The binder covered a surface of a MarR family EPS-associated transcriptional regulator from Campylobacterota where a helix lies beside a pair of strands, mixing hydrophobic side chains with charged ones. All structures and binding effects described here, however plausible, were computed rather than measured.

Target sequence: MNQEEIELKILRSVDKVTSQRTIADEIGYSLGKVNYVLKNLIDKGLIKTQRFVNSENKIQYKYLLTPKGIKEKIEITEKFISIKKAEYDELQKELEILKKVGSEIV

Starting minibinder, 64 residues: DIRRRIISIITNLIFKTMSLIDYLEEEIEELDEDDSEEKEKLKKIIEILAEIHDALQDILDALQ

Co-folded model of the target and the binder:
């Protein structure tokens, strides 16, 4: 899995969850790897942290996409959509060929 | 460059501050209901650390 794919998975996860451990569990990476990538995304200005007080009156924090982070998420998402469309088109061609071969066997 | 080094240092401080808040929240959960004086002391420390986090993030925003 390349670096951009890992970054996209984290960028997609931060909207849903509030902790590095939960992010790591959701995307299937070690806590150390998630920590490293989060620091890099914060260093690039793509994510920032915001504190909040939960219903138990405890201070917690969440990761927010910055405007630059939203733009980057869009760009990476568009790239992966294009890749998936190409893969789909290849499989569709292969399936059509197989159906043609199968109908000729009768 | 020097700006990128400063950003990295501030990011690390943010993570260390968040980790300390998490640790103190766990300590509060392990205290008995009757330890209200110690819980209040830890909560005050957490509030100060949260203000430090906000300031560190403000510094980071100014650098970026």
């Amino acid at each position: 899995m390349n670096q951009e794919e890992i970054e996209l998975k984290i960028l997609r996860s931060v909207d849903k969850v509030t902790s590095q451990r939960t992010i790591a569990d959701e995307i299937g990476y070690s806590l150390g790897k998630v920590n490293y990538v989060l620091k890099n995304l914060i260093d690039k200005g793509l994510i920032k942290t915001q504190r909040f007080v939960n219903s138990e009156n405890k201070i917690q924090y969440k990761y927010l996409l910055t405007p630059k982070g939203i733009k980057e998420k869009i760009e990476i998402t568009e790239k992966f959509i294009s890749i998936k469309k190409a893969e789909y088109d290849e499989l569709q061609k292969e399936l059509e060929i197989l159906k043609k071969v199968g109908s000729e066997i009768v | 460059d020097i700006r990128r080094r400063i950003i990295s240092i501030i990011t690390n401080l943010i993570f260390k501050t968040m980790s300390l808040i998490d640790y103190l929240e766990e300590e509060i959960e392990e205290l008995d209901e009757d330890d209200s004086e110690e819980k209040e002391k830890l909560k005050k420390i957490i509030e100060i650390l949260a203000e430090i986090h906000d300031a560190l993030q403000d510094i980071l925003d100014a650098l970026q």

The binder's first helix ran from Lys39, Ile42 and Asp43 on the target helix to Lys58, Ile59 and Tyr61 on a target strand. Its second helix followed the other strand, along target Lys48, Thr49 and Arg51. Every substitution below was made in the binder.

## Trial 1: M18Y and E25V

On the binder's first helix, Met18 lay against target Thr49, Tyr61 and Tyr63, while Glu25 touched target Lys58 and hydrogen-bonded to the Ile59 backbone. Relative to the starting design, M18Y with E25V weakened the predicted association and was dropped. The variant could not be placed reliably, but valine has no side-chain group that could keep that hydrogen bond.

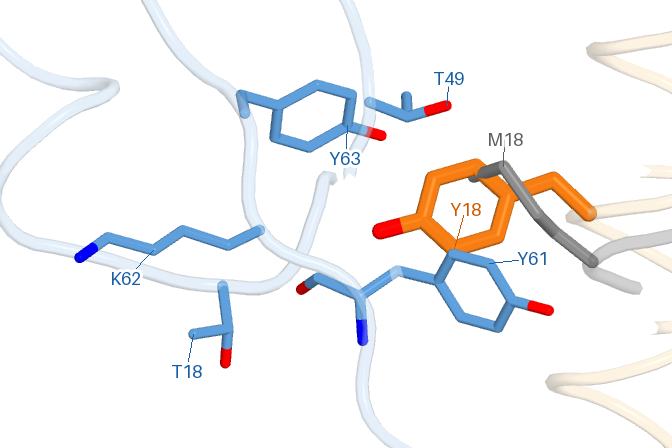
M18Y near target Thr49, Tyr61 and Tyr63, with the old side chain gray, the new one orange and target residues blue. These views use one predicted model apiece and draw its polar contacts as dashes; a bond that most other predictions lack is treated as absent in the text.

## Trial 2: E25Q and D61E

Binder Glu25 held the backbone of target Ile59, while Asp61, on the binder's second helix, only grazed target Lys48. With E25Q and D61E, predicted binding went up, and both were carried forward.

Gln25 kept the hydrogen bond and added packing against target Ile59, and the longer Glu61 formed a salt bridge with target Lys48. Either gain may have outweighed the contacts lost elsewhere, including binder Gln57's bond to the target Thr49 backbone.

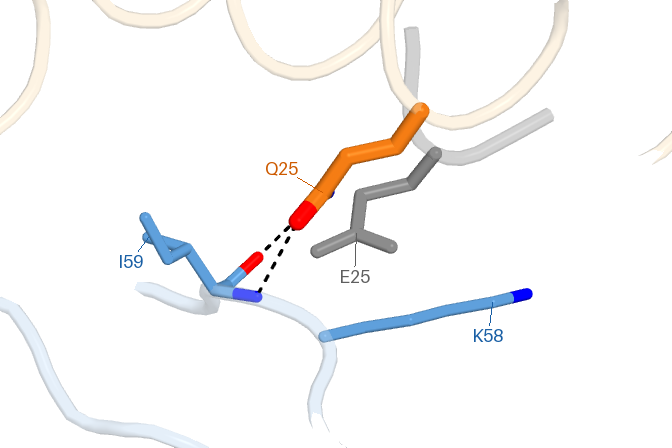
E25Q beside target Lys58 and Ile59.

## Trial 3: I21V and E51D

Binder Ile21 rested on target Ile59, and Glu51, on the second helix, had no lasting partner. Owing to I21V and E51D, the modelled complex strengthened, making this the best design so far.

The smaller Val21 touched both Ile59 and Tyr61 of the target, while binder Asp51 and Glu47 each gained a salt bridge to target Arg51. Better charge pairing is a plausible cause, though a snugger fit at position 21 could also have contributed.

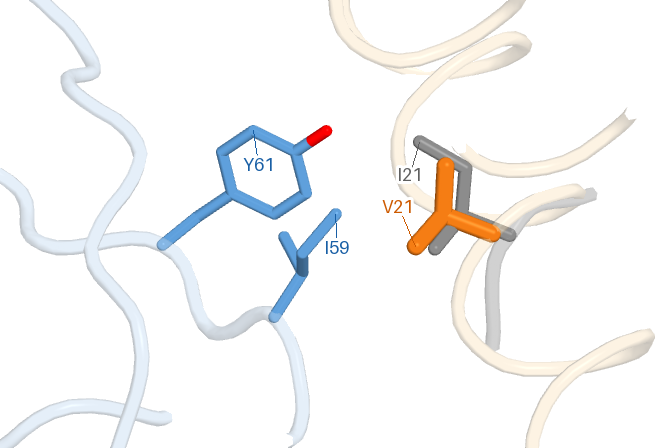
I21V beside target Ile59 and Tyr61.

## Trial 4: S19K and E61D

Ser19, on the binder's first helix, made no stable target contact, and binder Glu61 paired with target Lys48. S19K with E61D left predicted binding essentially unaffected, so neither was kept. Lys19 found no partner and Asp61 retained the salt bridge, suggesting that either acid could serve in this background.

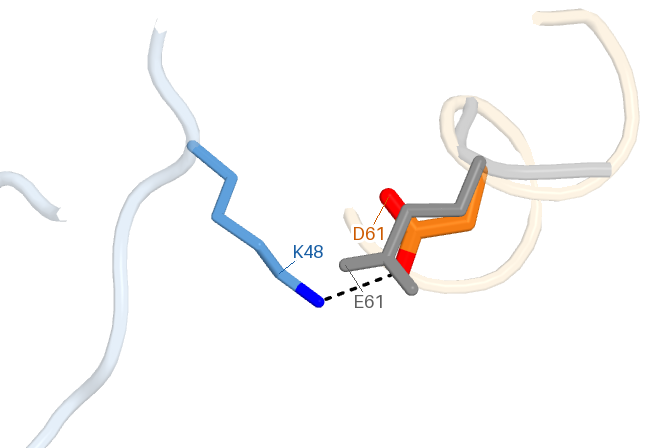
E61D beside target Lys48.

## Trial 5: I14R, M18S and Q25R

Binder Ile14 skimmed target Thr49, Met18 covered that threonine and the nearby tyrosines, and Gln25 met target Lys58 and Ile59. The form carrying I14R, M18S and Q25R was predicted to grip far less tightly and was discarded. No dependable pose emerged. Serine probably gave up hydrophobic packing, and the arginines brought positive charge toward an already basic surface.

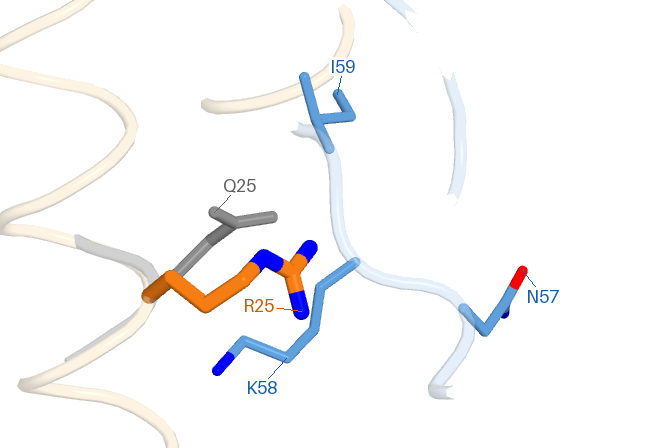
Q25R, laid onto the earlier design's pose, near target Asn57, Lys58 and Ile59.

## Trial 6: I7R and Q25K

Early in the binder's first helix, Ile7 leaned on target Asp43; farther along, Gln25 bonded to the target Ile59 backbone. Relative to the best design so far, I7R with Q25K greatly weakened the computed association and was rejected. The binding geometry was uncertain, so repulsion between the new lysine and target Lys58 is only a possibility.

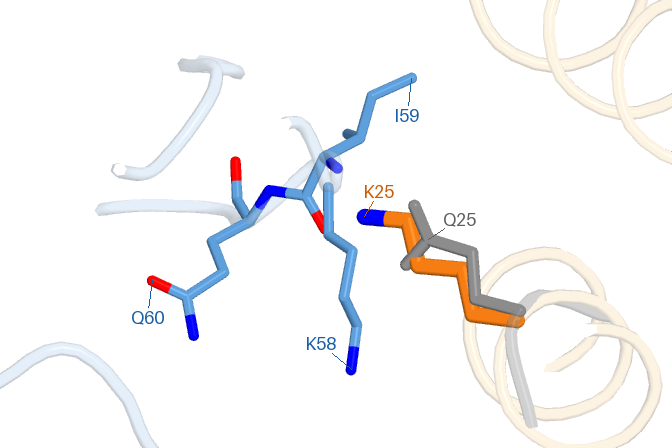
Q25K, laid onto the earlier design's pose, near target Lys58, Ile59 and Gln60.

## Trial 7: I7V and A50F

Binder Ile7 touched target Asp43, and Ala50, on the second helix, sat against target Arg51. Predicted binding went down sharply with I7V and A50F, and neither was retained.

Val7 kept its contact, and Phe50 spread across target Arg51, Ile59, Gln60 and Tyr61. However, binder Val21 and Gln25 both stopped packing against that isoleucine. The large ring may have won its contacts by displacing its neighbours.

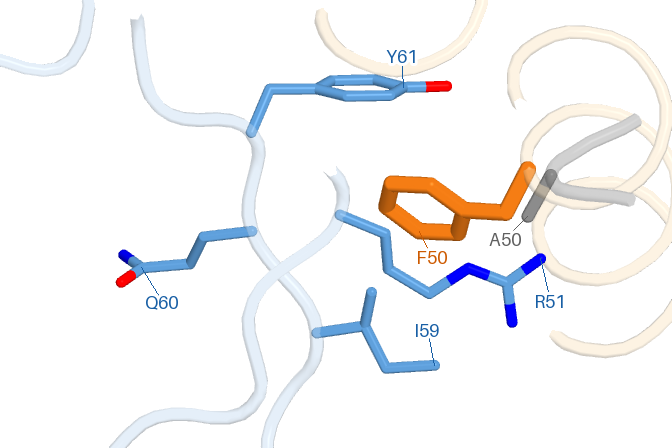
A50F among target Arg51, Ile59, Gln60 and Tyr61.

## Trial 8: I7R, F15W and D54Q

Binder Ile7 met target Asp43, Phe15 covered target Asn35, Lys39 and Ile42, and Asp54 paired with target Arg51. Owing to I7R, F15W and D54Q, the modelled complex weakened greatly, and the set was dropped.

Arg7 formed a salt bridge with target Asp43 and Trp15 reached more surface, but Gln54 hardly met target Arg51. Binder Glu47 also lost that arginine, and binder Thr11 lost its hydrogen bond to Asp43. These polar losses may have outweighed the extra packing.

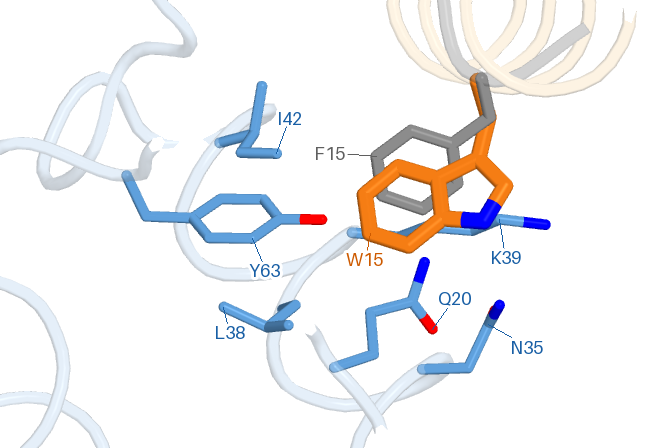
F15W among target Gln20, Asn35, Leu38, Lys39, Ile42 and Tyr63.

## Trial 9: T11S, Q25L and D51T

Binder Thr11 lay on target Lys39 and Ile42 and bonded to Asp43, while binder Gln25 and Asp51 held target Ile59 and Arg51, respectively. The bottom line on T11S, Q25L and D51T was much poorer predicted binding, so none was kept.

Ser11 made hydrogen bonds but lost threonine's packing, Leu25 lost the backbone bond, and Thr51 lost the salt bridge. Any of these could account for the decline.

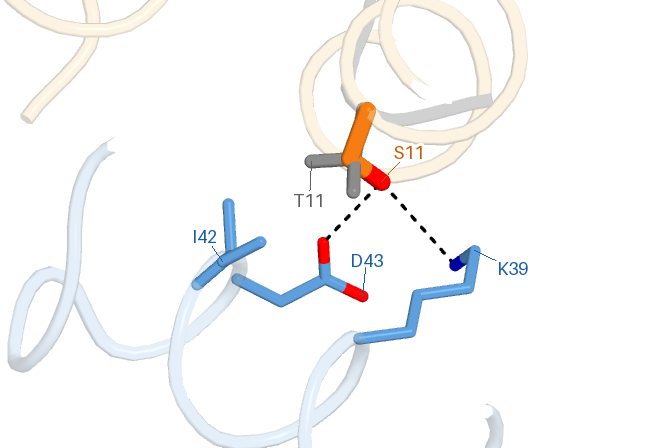
T11S beside target Lys39, Ile42 and Asp43.

## Trial 10: M18R, Q25F and D54P

Binder Met18 nestled against target Thr49, Tyr61 and Tyr63, Gln25 bonded to target Ile59, and Asp54 paired with target Arg51. The M18R, Q25F and D54P form was expected to grip far less tightly and was set aside. Its placement was unreliable, but a charge in a nonpolar contact, a missing hydrogen bond and a proline within a helix are all plausible liabilities.

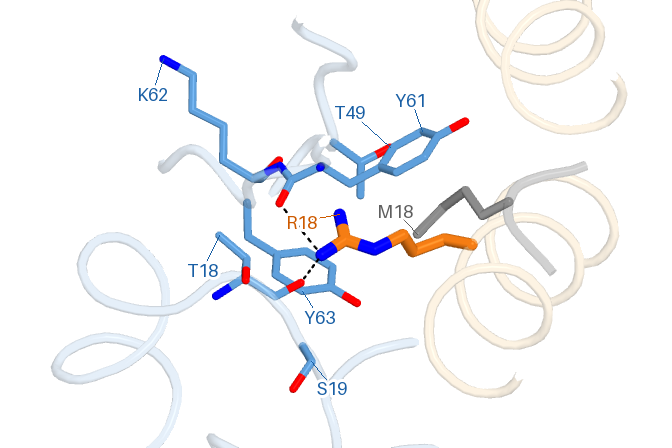
M18R near target Thr49, Tyr61, Lys62 and Tyr63.

## Trial 11: I14F and Q57Y

Binder Ile14 only brushed target Thr49, while Gln57, on the second helix, hydrogen-bonded to it and touched target Lys48. Against the best design so far, I14F with Q57Y greatly weakened the predicted association and was not adopted.

Phe14 settled on target Ile42 and Thr49, but Tyr57 lost the hydrogen bond, and binder Met18 came away from target Thr49 and Tyr63. Crowding around the threonine may explain this.

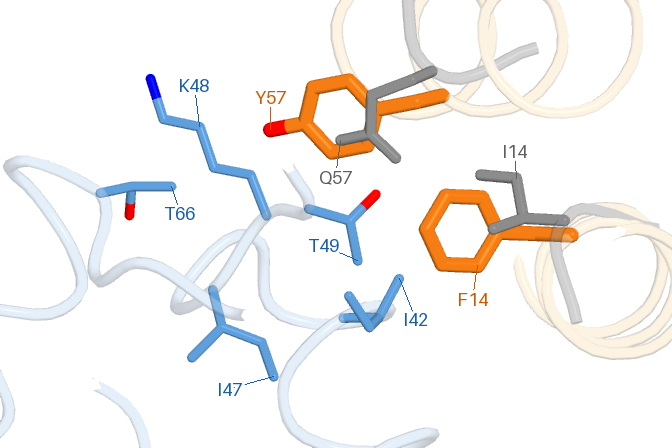
Q57Y and I14F near target Ile42, Lys48 and Thr49.

## Trial 12: A50D and Q64S

Binder Ala50 touched target Arg51, and the terminal Gln64 bonded to the backbone of target Ile42 and Asp43. With A50D and Q64S, computed binding fell steeply, and both were discarded.

Asp50 gained a salt bridge to target Arg51 and a hydrogen bond to target Tyr61, but binder Glu47 and Asp51 lost their bridges, as though the acids competed for one arginine. Ser64, probably too short, made no lasting contact.

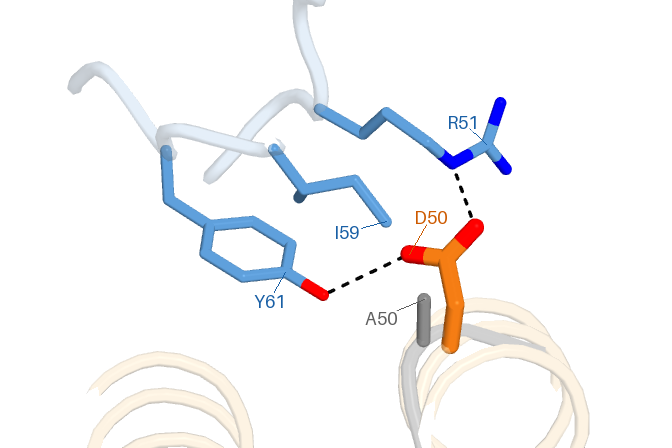
A50D beside target Arg51, Ile59 and Tyr61.

## Trial 13: F15I, M18Y and Q64H

Binder Phe15 covered target Asn35, Lys39 and Ile42, Met18 lay on the target strands, and Gln64 held the backbone of target Ile42 and Asp43. Owing to F15I, M18Y and Q64H, the predicted complex became much weaker, and none was kept.

Tyr18 hydrogen-bonded to target Gln20 and Tyr63, but Ile15 lost target Asn35 and His64 lost the bond to target Ile42. A looser hold on the target helix may have cost more than the new bonds returned.

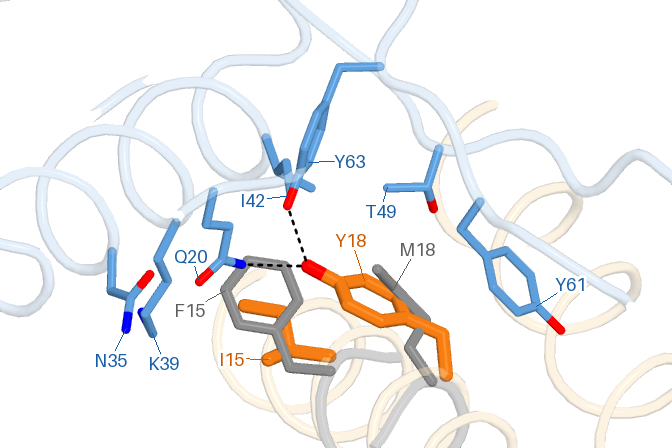
M18Y and F15I near target Gln20, Lys39, Ile42, Thr49, Tyr61 and Tyr63.

## Trial 14: I7R, A50Q and D54G

Binder Ile7 touched target Asp43, while binder Ala50 and Asp54 both met target Arg51. The result of I7R, A50Q and D54G was far poorer modelled binding, and the set was rejected.

Arg7 bonded to the target Asp43 backbone and the new glutamine reached target Ile59, but the salt bridges to Arg51 disappeared. That loss probably mattered, and glycine may also have loosened the binder's helix.

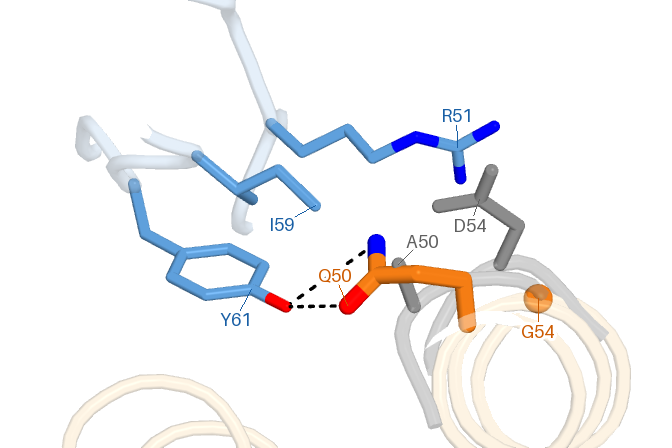
A50Q and D54G near target Arg51, Ile59 and Tyr61.

## Trial 15: I7V and Q25M

Binder Ile7 rested on target Asp43, and Gln25 lay along target Lys58 and Ile59, bonding to the latter's backbone. The I7V and Q25M form was predicted to grip less tightly and was dropped. Both new residues kept the same packing partners, but Met25 lacked the hydrogen bond. This points to that bond's value, although an effect of Val7 cannot be excluded.

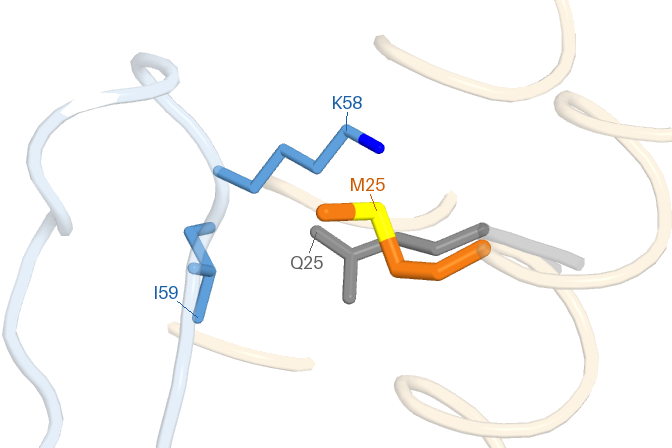
Q25M beside target Lys58 and Ile59.

## Trial 16: H53F and D54L

On the binder's second helix, His53 hydrogen-bonded to target Thr49 and touched target Tyr61, while Asp54 paired with target Arg51. Compared with the best design so far, H53F with D54L greatly weakened the computed association and was not retained. There was no trustworthy pose to inspect, but neither nonpolar replacement could have supplied those polar interactions.

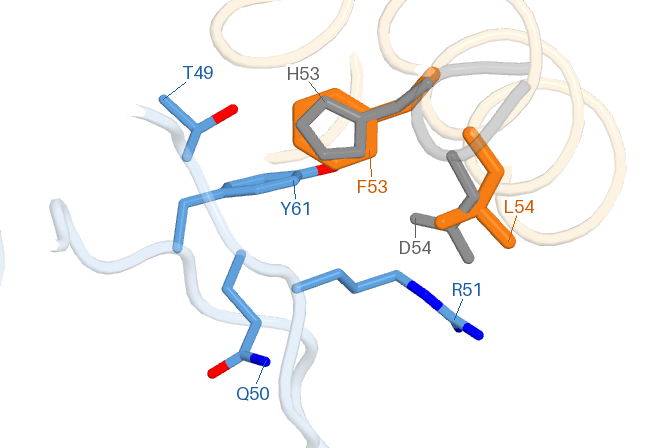
H53F and D54L near target Thr49, Gln50, Arg51 and Tyr61.

## Trial 17: S8K, T11I and Q57W

Binder Ser8 scarcely reached target Asp43, Thr11 hydrogen-bonded to it, and Gln57 met target Lys48 and Thr49. With S8K, T11I and Q57W, predicted binding went up, and all three were carried forward.

Lys8 formed a salt bridge with target Asp43, while Ile11 gave up the hydrogen bond and packed against target Lys39, Ile42 and Asp43. Trp57 reached target Ile42 and bonded to both the side chain and backbone of target Thr49. Unlike tyrosine earlier, it added bulk while preserving polar contact, which may have helped, though no substitution was tested alone.

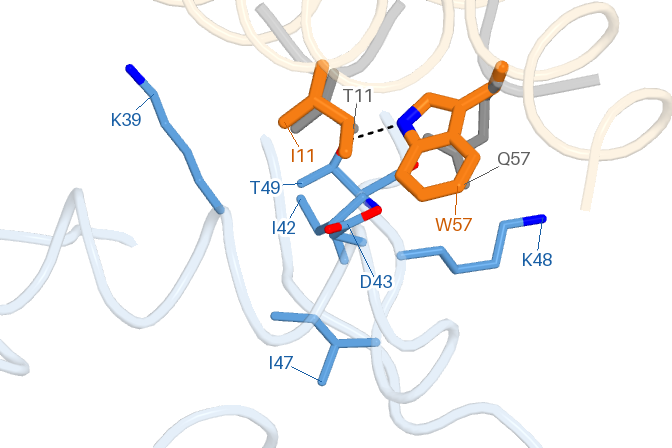
Q57W and T11I near target Lys39, Ile42, Asp43, Lys48 and Thr49.

## Trial 18: Y23E and A55I

Neither Tyr23 on the binder's first helix nor Ala55 on its second had a regular target partner. Y23E with A55I left expected binding about the same, and the pair was not kept. The replacements also stayed out of contact, which probably explains the tolerance.

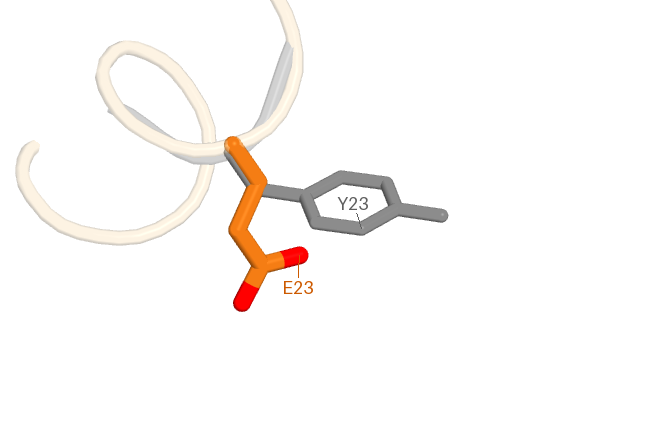
Y23E, with no target residue close enough to be drawn.

## Trial 19: K8S, H53Y and W57Q

Binder Lys8 paired with target Asp43, His53 met target Thr49 and Tyr61, and Trp57 spanned target Ile42, Lys48 and Thr49. The K8S, H53Y and W57Q form was predicted to grip less tightly and was discarded.

Tyr53 and Gln57 still bonded to target Thr49, and Tyr53 added a bond to the target Gln50 backbone. However, the tryptophan's packing vanished, along with salt bridges from binder positions 8, 51 and 61. Those losses are the likely cause, with the tyrosine's own effect unresolved.

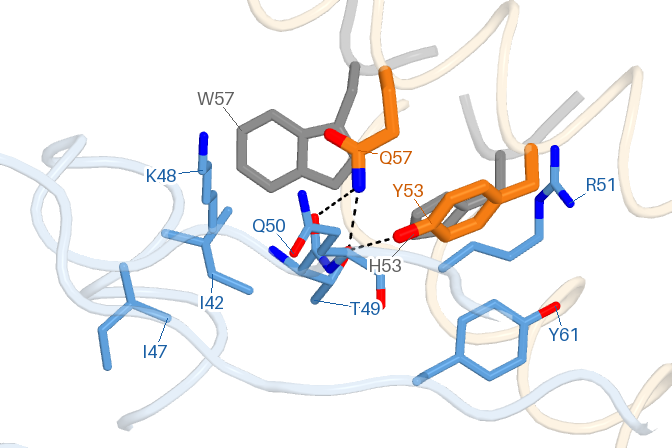
H53Y and W57Q near target Ile42, Lys48, Thr49, Gln50, Arg51 and Tyr61.

## The resulting design

The overall best came from trial 17. It carried S8K, T11I, I21V, E25Q, E51D, Q57W and D61E, had a confidently modelled interface, and was predicted to bind far better than the start.

Final sequence: DIRRRIIKIIINLIFKTMSLVDYLQEEIEELDEDDSEEKEKLKKIIEILADIHDALWDILEALQ

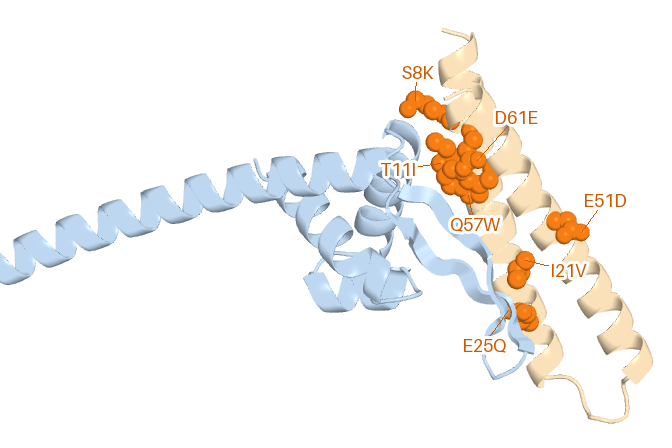
The whole final complex, with the target pale blue, the binder pale orange and side chains that differ from the start as orange spheres.

## What this target wants from a binder

Because substitutions came in groups, each positional preference is an inference. Against the target helix, the predictions favored hydrophobic binder residues, Ile11 and Phe15, over target Lys39 and Ile42. Polar binder residues bordered them: Lys8 paired with target Asp43, Asn12 bonded to target Lys39, and Gln64 reached the backbone.

Along the strands, they favored flexible Met18 and compact Val21 for packing around target Tyr61, with Gln25 bonding to the target Ile59 backbone. Binder His53 and Trp57 offered rings that could both pack against and hydrogen-bond to target Thr49. Acids suited binder positions 51 and 54, facing target Arg51, and position 61, facing target Lys48, while position 50 fared best as a small alanine.

The predictions disfavored designs with basic or nonpolar residues at binder position 25, larger residues at 14 or 50, or replacements for Ile7, Phe15, Met18, His53 or Asp54. Above all, they argued against adding contacts at the expense of existing bonds to target Thr49, Arg51 and Ile59.